The target is 7-carboxy-7-deazaguanine synthase.

Target sequence: MSIDAVLAEVSRHPTRQVCVTGGEPLAQKDAPQLLSALCDAGYEVALETSGALDISGVDPRVFRIMDLKAPSSGECGRNRWENLDCLTAKDEIKIVVASRNDYEWARETIGEHGLPARCPVLLSPAQGQIDPAELAEWILADGLEVRLQLQLHKVLWGNMRGK

Starting nanobody, numbered sequentially rather than by an antibody scheme: QVQLQESGGGLVQAGSSLRLACAATGSISDFIAEGWYRQAPGKQRGMVAIIFHDGPTDYADSVKGRFTISRDNAKNTVYLQMNSLKPEDTATYYCHAITVSDGDDMLRLEIYWGQGTQVTVSS

This is the structural model for those sequences.
Amino acid sequence: MSIDAVLAEVSRHPTRQVCVTGGEPLAQKDAPQLLSALCDAGYEVALETSGALDISGVDPRVFRIMDLKAPSSGECGRNRWENLDCLTAKDEIKIVVASRNDYEWARETIGEHGLPARCPVLLSPAQGQIDPAELAEWILADGLEVRLQLQLHKVLWGNMRGK
Amino acid sequence: QVQLQESGGGLVQAGSSLRLACAATGSISDFIAEGWYRQAPGKQRGMVAIIFHDGPTDYADSVKGRFTISRDNAKNTVYLQMNSLKPEDTATYYCHAITVSDGDDMLRLEIYWGQGTQVTVSS
Repeated sequence: MSIDAVLAEVSRHPTRQVCVTGGEPLAQKDAPQLLSALCDAGYEVALETSGALDISGVDPRVFRIMDLKAPSSGECGRNRWENLDCLTAKDEIKIVVASRNDYEWARETIGEHGLPARCPVLLSPAQGQIDPAELAEWILADGLEVRLQLQLHKVLWGNMRGK
Repeated sequence: QVQLQESGGGLVQAGSSLRLACAATGSISDFIAEGWYRQAPGKQRGMVAIIFHDGPTDYADSVKGRFTISRDNAKNTVYLQMNSLKPEDTATYYCHAITVSDGDDMLRLEIYWGQGTQVTVSS
């Protein structure tokens, strides 16, 4: 991957905020160098990553949004728990919830590892697999210290449901 | 969500040609670069060929003059034409793409890999 070509294309856009994401950015050997180069060029940089790979080599200027994979993903066994030790308050943990079983797993994991004390924790409903309103109700009933991450159509959808 | 799907791999004799295709499925609109990487057993994944949005291409020294990368924008597909194949070209070939999209307050830079397709060149 040519980092110079990426920087040249990114510079054609007026925004100074960049989120590096995709299938798994850290599977690209040069991804840490790209992230640092974007920071050096004055961008505010975020990284979305699966949490299966070591995140400790990522430039500390980067906001890291790390998944923890719940059981329905089929990748729960790939979570790299050592990554929790390098998270900072500027980072975020995201858990996609597809079922009640996933929610219960998330609740237990949050408690066991004290995740809210490390960084913000976001729960996101898996599209078409669970009702976002049900997820919200579960969070409220447990008083769970998380944010509910919804897409734009949550506003539209919430209006129809509420109401 | 984007998925890259490789096709065209197989077992061929040295001196033969193959054409690999990588079709993108899902919403992929603005790529910065697409390419092919390969990984032989016991080796690191290495660049083979890259095509950039504005047309320039780059090749690994070991394939220059034998391989040609091209893109069909209408089909959202990138091709690797592999001529004069050698046993050392034996590897799993991976499609790779990096894309950019302009969100409301944020530029999203997305990095994708295909699942890989096997190319085996016998002597």

All structures and effects described here are model predictions, and none has been checked by experiment.

The first variant changed binder Arg108 to Met and Glu110 to Asn, both in CDR3, and predicted affinity stayed about level. Arg108 had formed a salt bridge with target Glu48, whereas Met lay against target Cys19. Asn110 kept little of the glutamate's contact with target Thr21. The salt bridge therefore seemed dispensable, and the starting design remained the parent.

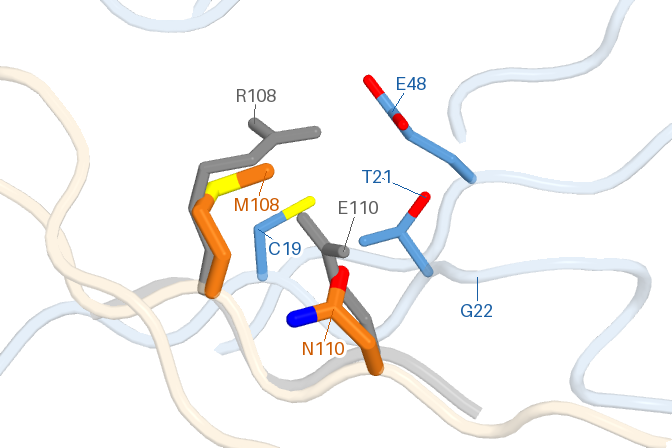
Arg108 to Met and Glu110 to Asn near target Cys19, Thr21 and Glu48, with old side chains gray, new ones orange and target residues blue. Dashes in these pictures mark polar contacts in a single prediction; some don't hold up in repeat predictions, and the text doesn't count them.

Changing binder Ile50 to Leu in CDR2 and Leu107 to Ile in CDR3 was computed to be neutral. Either residue at 50 only grazed target Met1. Like the leucine, Ile107 sat against target Val10, His13, Thr15 and Val18, and its backbone hydrogen-bonded to Gln17 and Cys19 of a target strand.

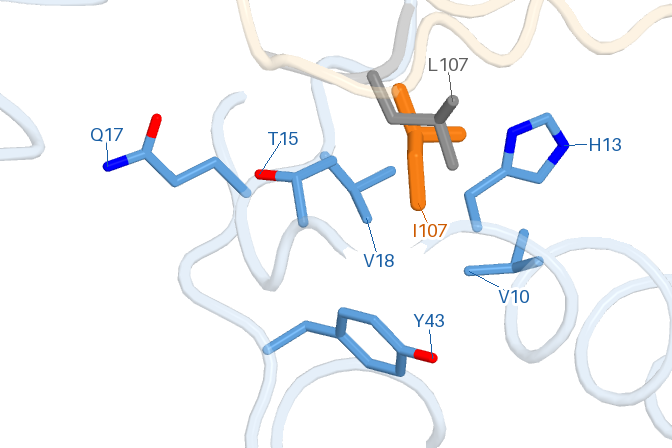
Leu107 to Ile among target Val10, His13, Thr15 and Val18.

Binder Ile98 to Val, Met106 to Gln, Arg108 to Asn and Glu110 to Gln, all in CDR3, were together expected to hurt badly. No reliable binding arrangement emerged. In the parent, Ile98 touched target Met1 and Met106 touched target Cys19, so loss of nonpolar contact may have contributed, but no single replacement could be blamed.

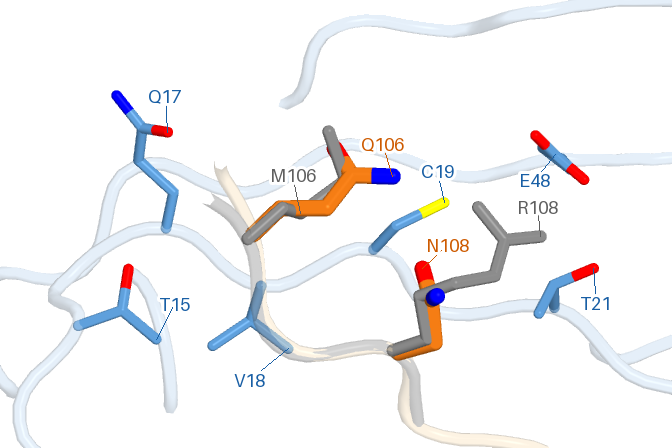
Met106 to Gln and Arg108 to Asn near target Gln17, Cys19 and Glu48.

With binder Met106 to Ile and Leu109 to Ile, predicted affinity was higher, and this variant became the parent. Ile106 extended its contact from target Cys19 to Gln17 and Val18. Leu109 had touched target Val6 and Val20; Ile also reached Val10, Val18 and Leu38, keeping the backbone hydrogen bonds to Cys19 and Thr21. Isoleucine branches close to the backbone and favors strands, which may have suited this pairing. The gain came although binder Asp105 lost its backbone hydrogen bond to target Thr15.

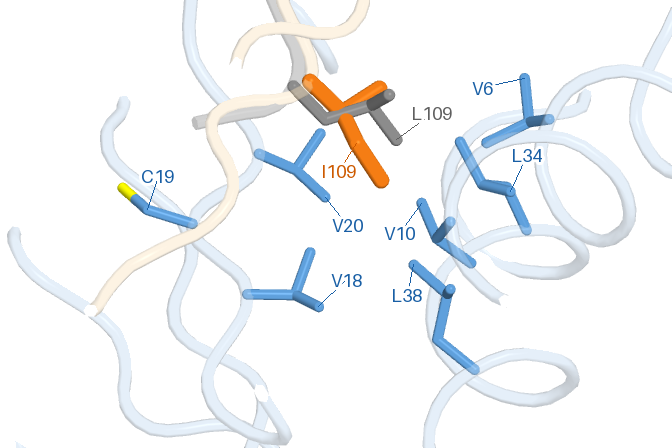
Leu109 to Ile among target Val6, Val10, Val18, Val20 and Leu38.

Binder Ile98 to Thr and Val100 to Leu made no appreciable difference to predicted affinity. Thr98 gave up most of the packing against target Met1 and Val6, while Leu100 reached beyond target Glu9 to Val10 and His13. The loss and gain may have offset each other.

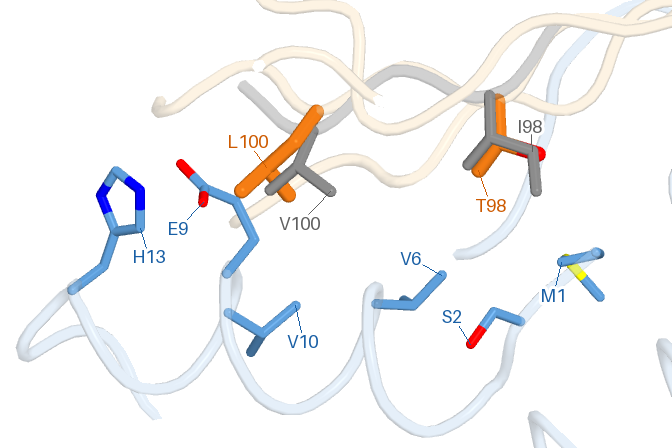
Ile98 to Thr and Val100 to Leu beside target Met1, Val6, Glu9, Val10 and His13.

Binder Ala33 to Thr in CDR1, combined with Leu107 to Ile, was computed to be strongly favorable, and both were carried forward. Their own contacts did not explain it: position 33 had no consistent target contact before or after, and Ile107 kept the leucine's partners. Nearby, binder Asp102 newly packed against target His13 and hydrogen-bonded to Thr15, hinting at a shift in CDR3. Ile107 had earlier been part of a neutral pair, but on another parent, so the credit could not be assigned to Thr33 alone.

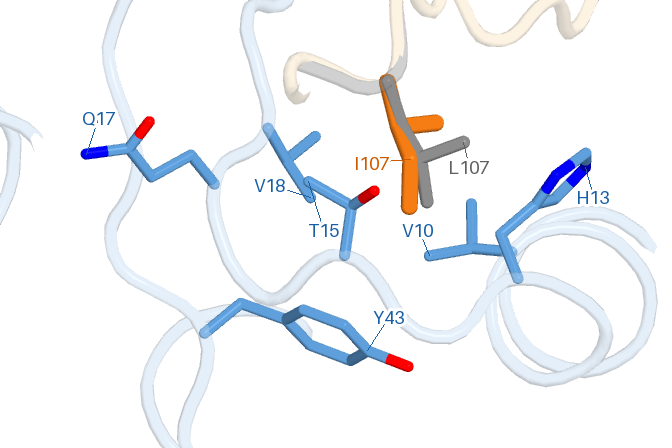
Leu107 to Ile beside target Val10, His13, Thr15, Gln17 and Val18.

Predicted affinity was far lower after binder Val100 to Lys, Ile107 to Trp, Ile109 to Trp and Tyr112 to Gln, and the complex could not be modelled with confidence. The isoleucines had fitted between the target's helix and strand, where tryptophans were plausibly too bulky. Disturbing the contacts of Val100 with target Glu9 and Tyr112 with target Gly22 could also have mattered.

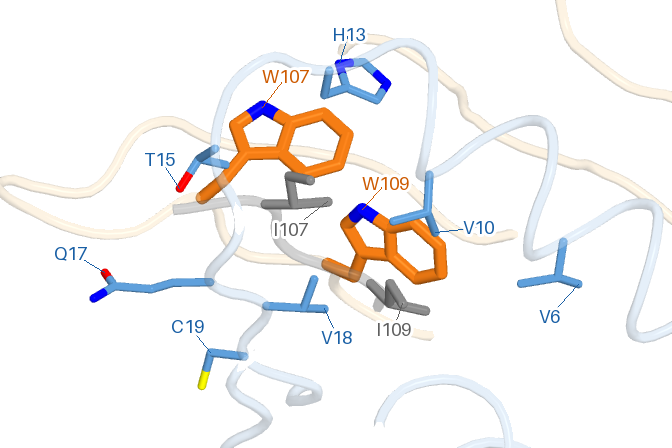
Ile107 to Trp and Ile109 to Trp near target Val6, Val10, His13 and Val18.

Binder Phe52 to Thr in CDR2, with Asp102 to Glu, Asp105 to Lys and Ile111 to Phe in CDR3, was expected to help and gave a new parent. Ile111 had packed against target Pro25; the larger ring also reached Met1, Val20, Gln28, Ala31 and Leu34, retaining backbone hydrogen bonds to Thr21 and Gly23. Thr52 largely let go of target Ser2 and Ala5. Glu102 kept the hydrogen bond to target Thr15 but not one to His13, and position 105 stayed marginal. Binder Ile32, Tyr37 and Ile50 also gained packing. Filling the mostly nonpolar patch around 111 was a plausible cause, though it was not isolated.

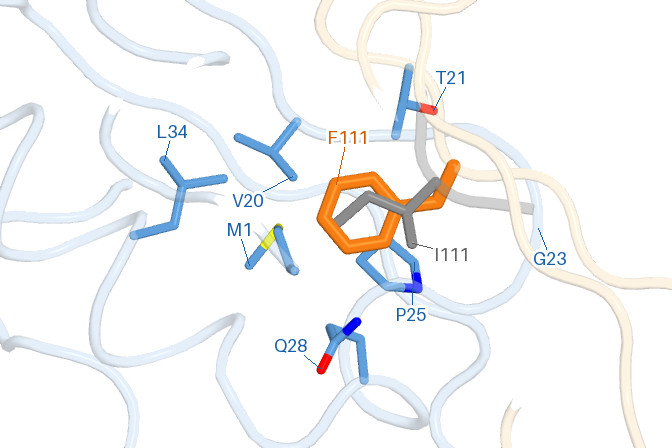
Ile111 to Phe among target Met1, Val20, Pro25, Gln28 and Leu34.

Changing binder His96 to Asn and Ile109 to His in CDR3 was computed to be highly unfavorable, leaving no dependable structure of the complex. His96 had hydrogen-bonded to target Gln28, and Ile109 had been surrounded by target valines and Leu38. A polar ring would probably fit that hydrophobic site poorly, although the change at 96 may have shared the blame.

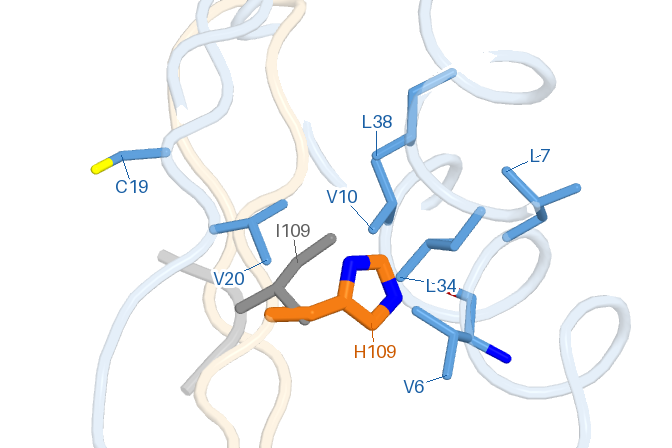
Ile109 to His, laid onto the parent's pose, near target Val6, Val10, Val20 and Leu38.

Binder Gly103 to Arg and Asp104 to Arg left predicted affinity essentially unchanged. Neither original residue had held a lasting target contact, nor did Arg103. Arg104 packed against and hydrogen-bonded to target His153, while the hydrogen bond to target Thr15 passed from binder Glu102 to the backbone of binder Lys105. This part of CDR3 seemed able to rearrange with little net effect.

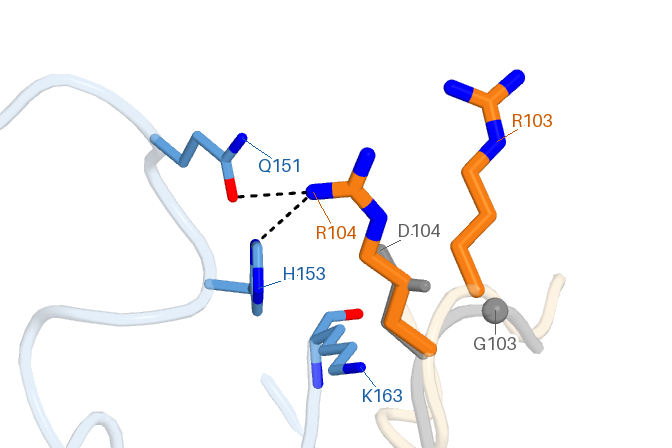
Gly103 to Arg and Asp104 to Arg near target Gln151, His153 and Lys163.

Binder Lys105 to Glu with Phe111 to Asn was expected neither to help nor to hurt. Position 105 still only brushed target Thr15 and Gln17. Asn111 lost most of the ring's packing, but kept the contact with target Pro25 and the backbone pairing, and added a hydrogen bond to the backbone of target Thr21. That bond may have compensated; in any case, an aromatic residue did not appear essential here.

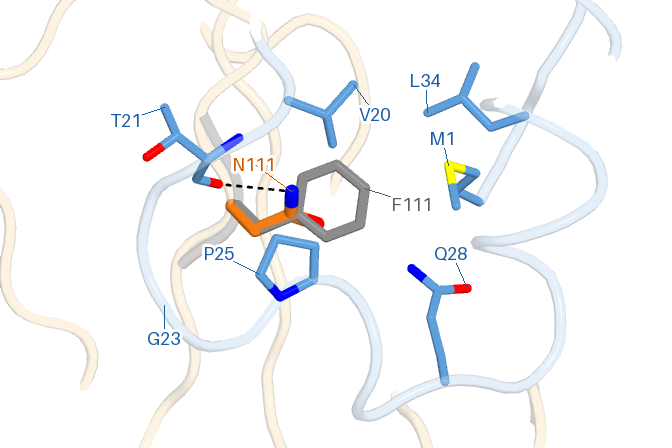
Phe111 to Asn near target Val20, Thr21, Gly23 and Pro25.

Predicted affinity was also similar with binder Lys105 to Arg and Arg108 to Tyr. Position 105 remained peripheral. In this parent Arg108 only skimmed target Cys19 and Thr21, and Tyr rested more firmly on Cys19. Neither that nor a regained hydrogen bond from binder Glu102 to target His13 brought a clear benefit.

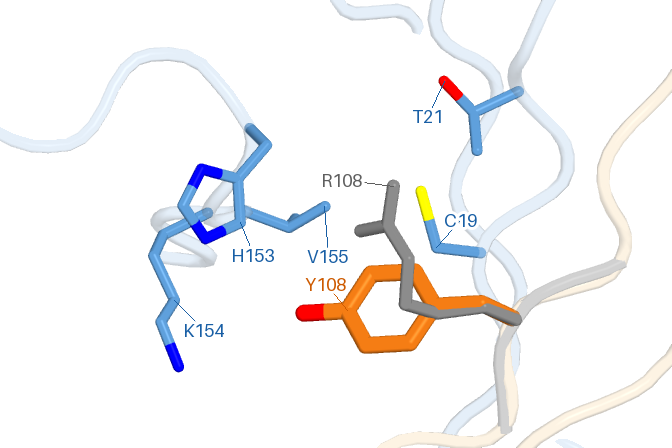
Arg108 to Tyr near target Cys19 and Thr21.

The computed effect of binder Lys105 to Gly and Arg108 to His was negligible. The Gly105 backbone hydrogen-bonded to target Thr15 as binder Glu102 lost its own bond there, apparently an even exchange. His108 scarcely reached target Cys19.

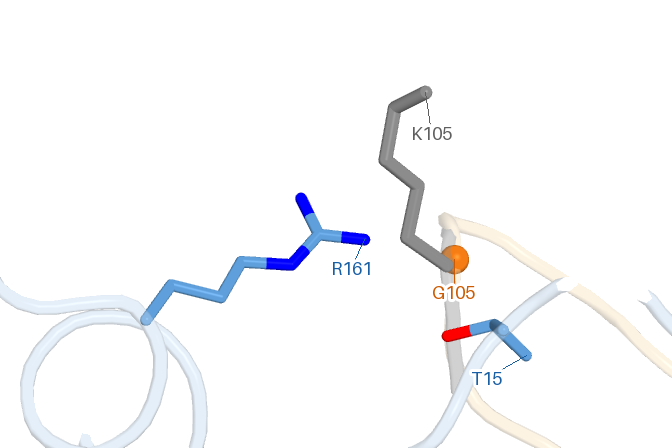
Lys105 to Gly near target Thr15 and Arg161.

Shortening binder Ile107 to Val and Ile109 to Ala gave a lower predicted affinity. The backbone hydrogen bonds survived, but Val107 lost its packing against target Thr15 and Val18, and Ala109 kept only Val20, losing Val6, Val10, Val18 and Leu38. This suggested that side-chain filling mattered in addition to strand pairing.

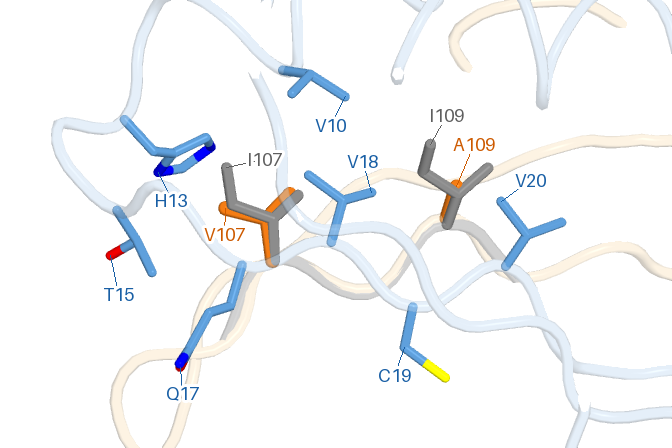
Ile107 to Val and Ile109 to Ala beside target Val10, His13, Val18 and Val20.

Binder Ile50 to Val and Arg108 to Lys were together computed to be neutral. Ile50 had packed against target Met1 and Ser2, whereas Val only grazed Met1, and Lys108 made as little contact as the arginine. The packing at 50 thus seemed a minor contribution.

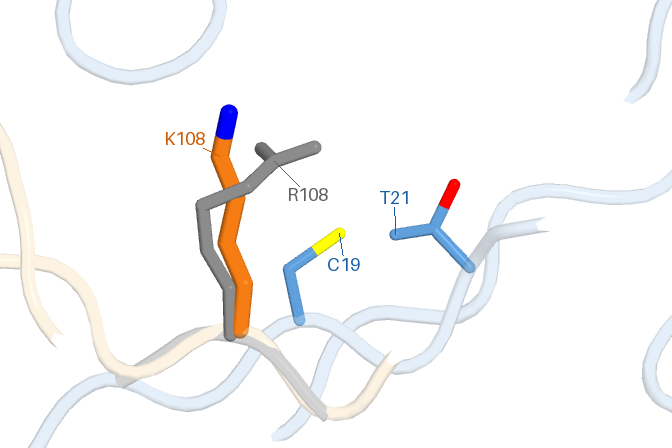
Arg108 to Lys near target Cys19 and Thr21.

With binder Ser101 to Leu and Arg108 to His, predicted affinity again held steady. Position 101 had no stable target contact with either side chain, so the added hydrophobic surface apparently went unused. His108 stayed at the fringe of target Cys19.

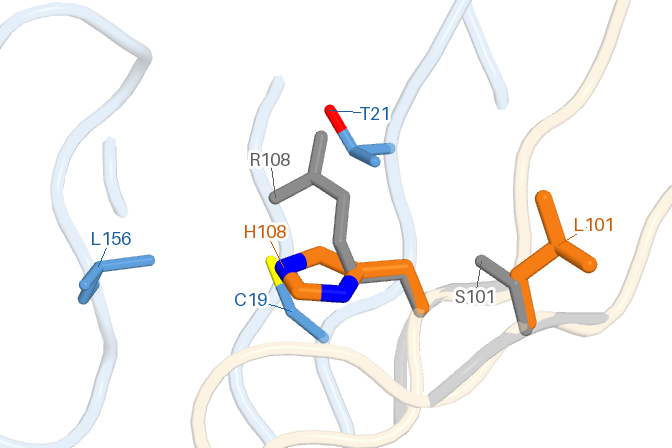
Ser101 to Leu and Arg108 to His, shown with target Cys19, Thr21 and Leu156.

The best design overall was the eighth variant, with a confidently modelled interface and a predicted affinity far higher than that of the starting nanobody. It carried Ala33 to Thr, Phe52 to Thr, Asp102 to Glu, Asp105 to Lys, Met106 to Ile, Leu107 to Ile, Leu109 to Ile and Ile111 to Phe.

Its sequence: QVQLQESGGGLVQAGSSLRLACAATGSISDFITEGWYRQAPGKQRGMVAIITHDGPTDYADSVKGRFTISRDNAKNTVYLQMNSLKPEDTATYYCHAITVSEGDKIIRIEFYWGQGTQVTVSS

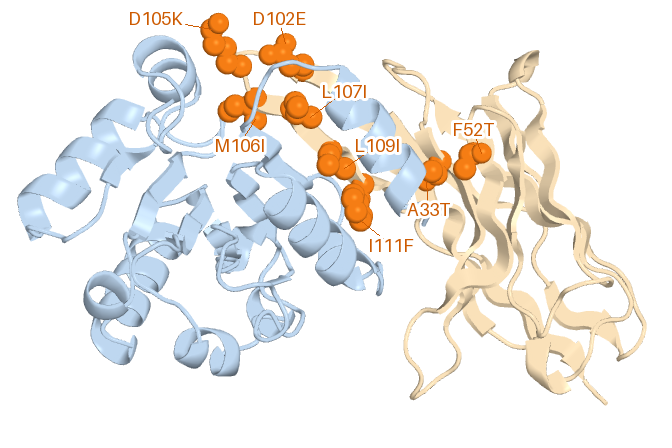
The whole final complex, with the target pale blue, the binder pale orange and side chains that differ from the start as orange spheres.

Overall, the predictions favored a CDR3 that paired its backbone with target Gln17 to Gly23 through binder positions 107, 109 and 111. Medium-sized aliphatic side chains suited 107 and 109, with Ile at both in the best design, packed against the hydrophobic surface of target Val6, Val10, Val18, Val20 and Leu38. Position 111 accepted either Phe for broad packing or Asn for an extra hydrogen bond. Around this core, binder Glu102 engaged target His13 and Thr15, and binder Tyr37, His96 and Trp113 met target Gln28. Thr33 and Ile106 came with predicted gains and were worth keeping, though their separate roles were unresolved.

Binder positions 50, 101, 103 to 105 and 108 tolerated change without a predicted gain. The predictions argued against shrinking 107 and 109 together, putting tryptophan at both, or placing histidine at 109, although the latter two came with other replacements. They also warned against making 106, 108 and 110 all polar amides while shortening 98.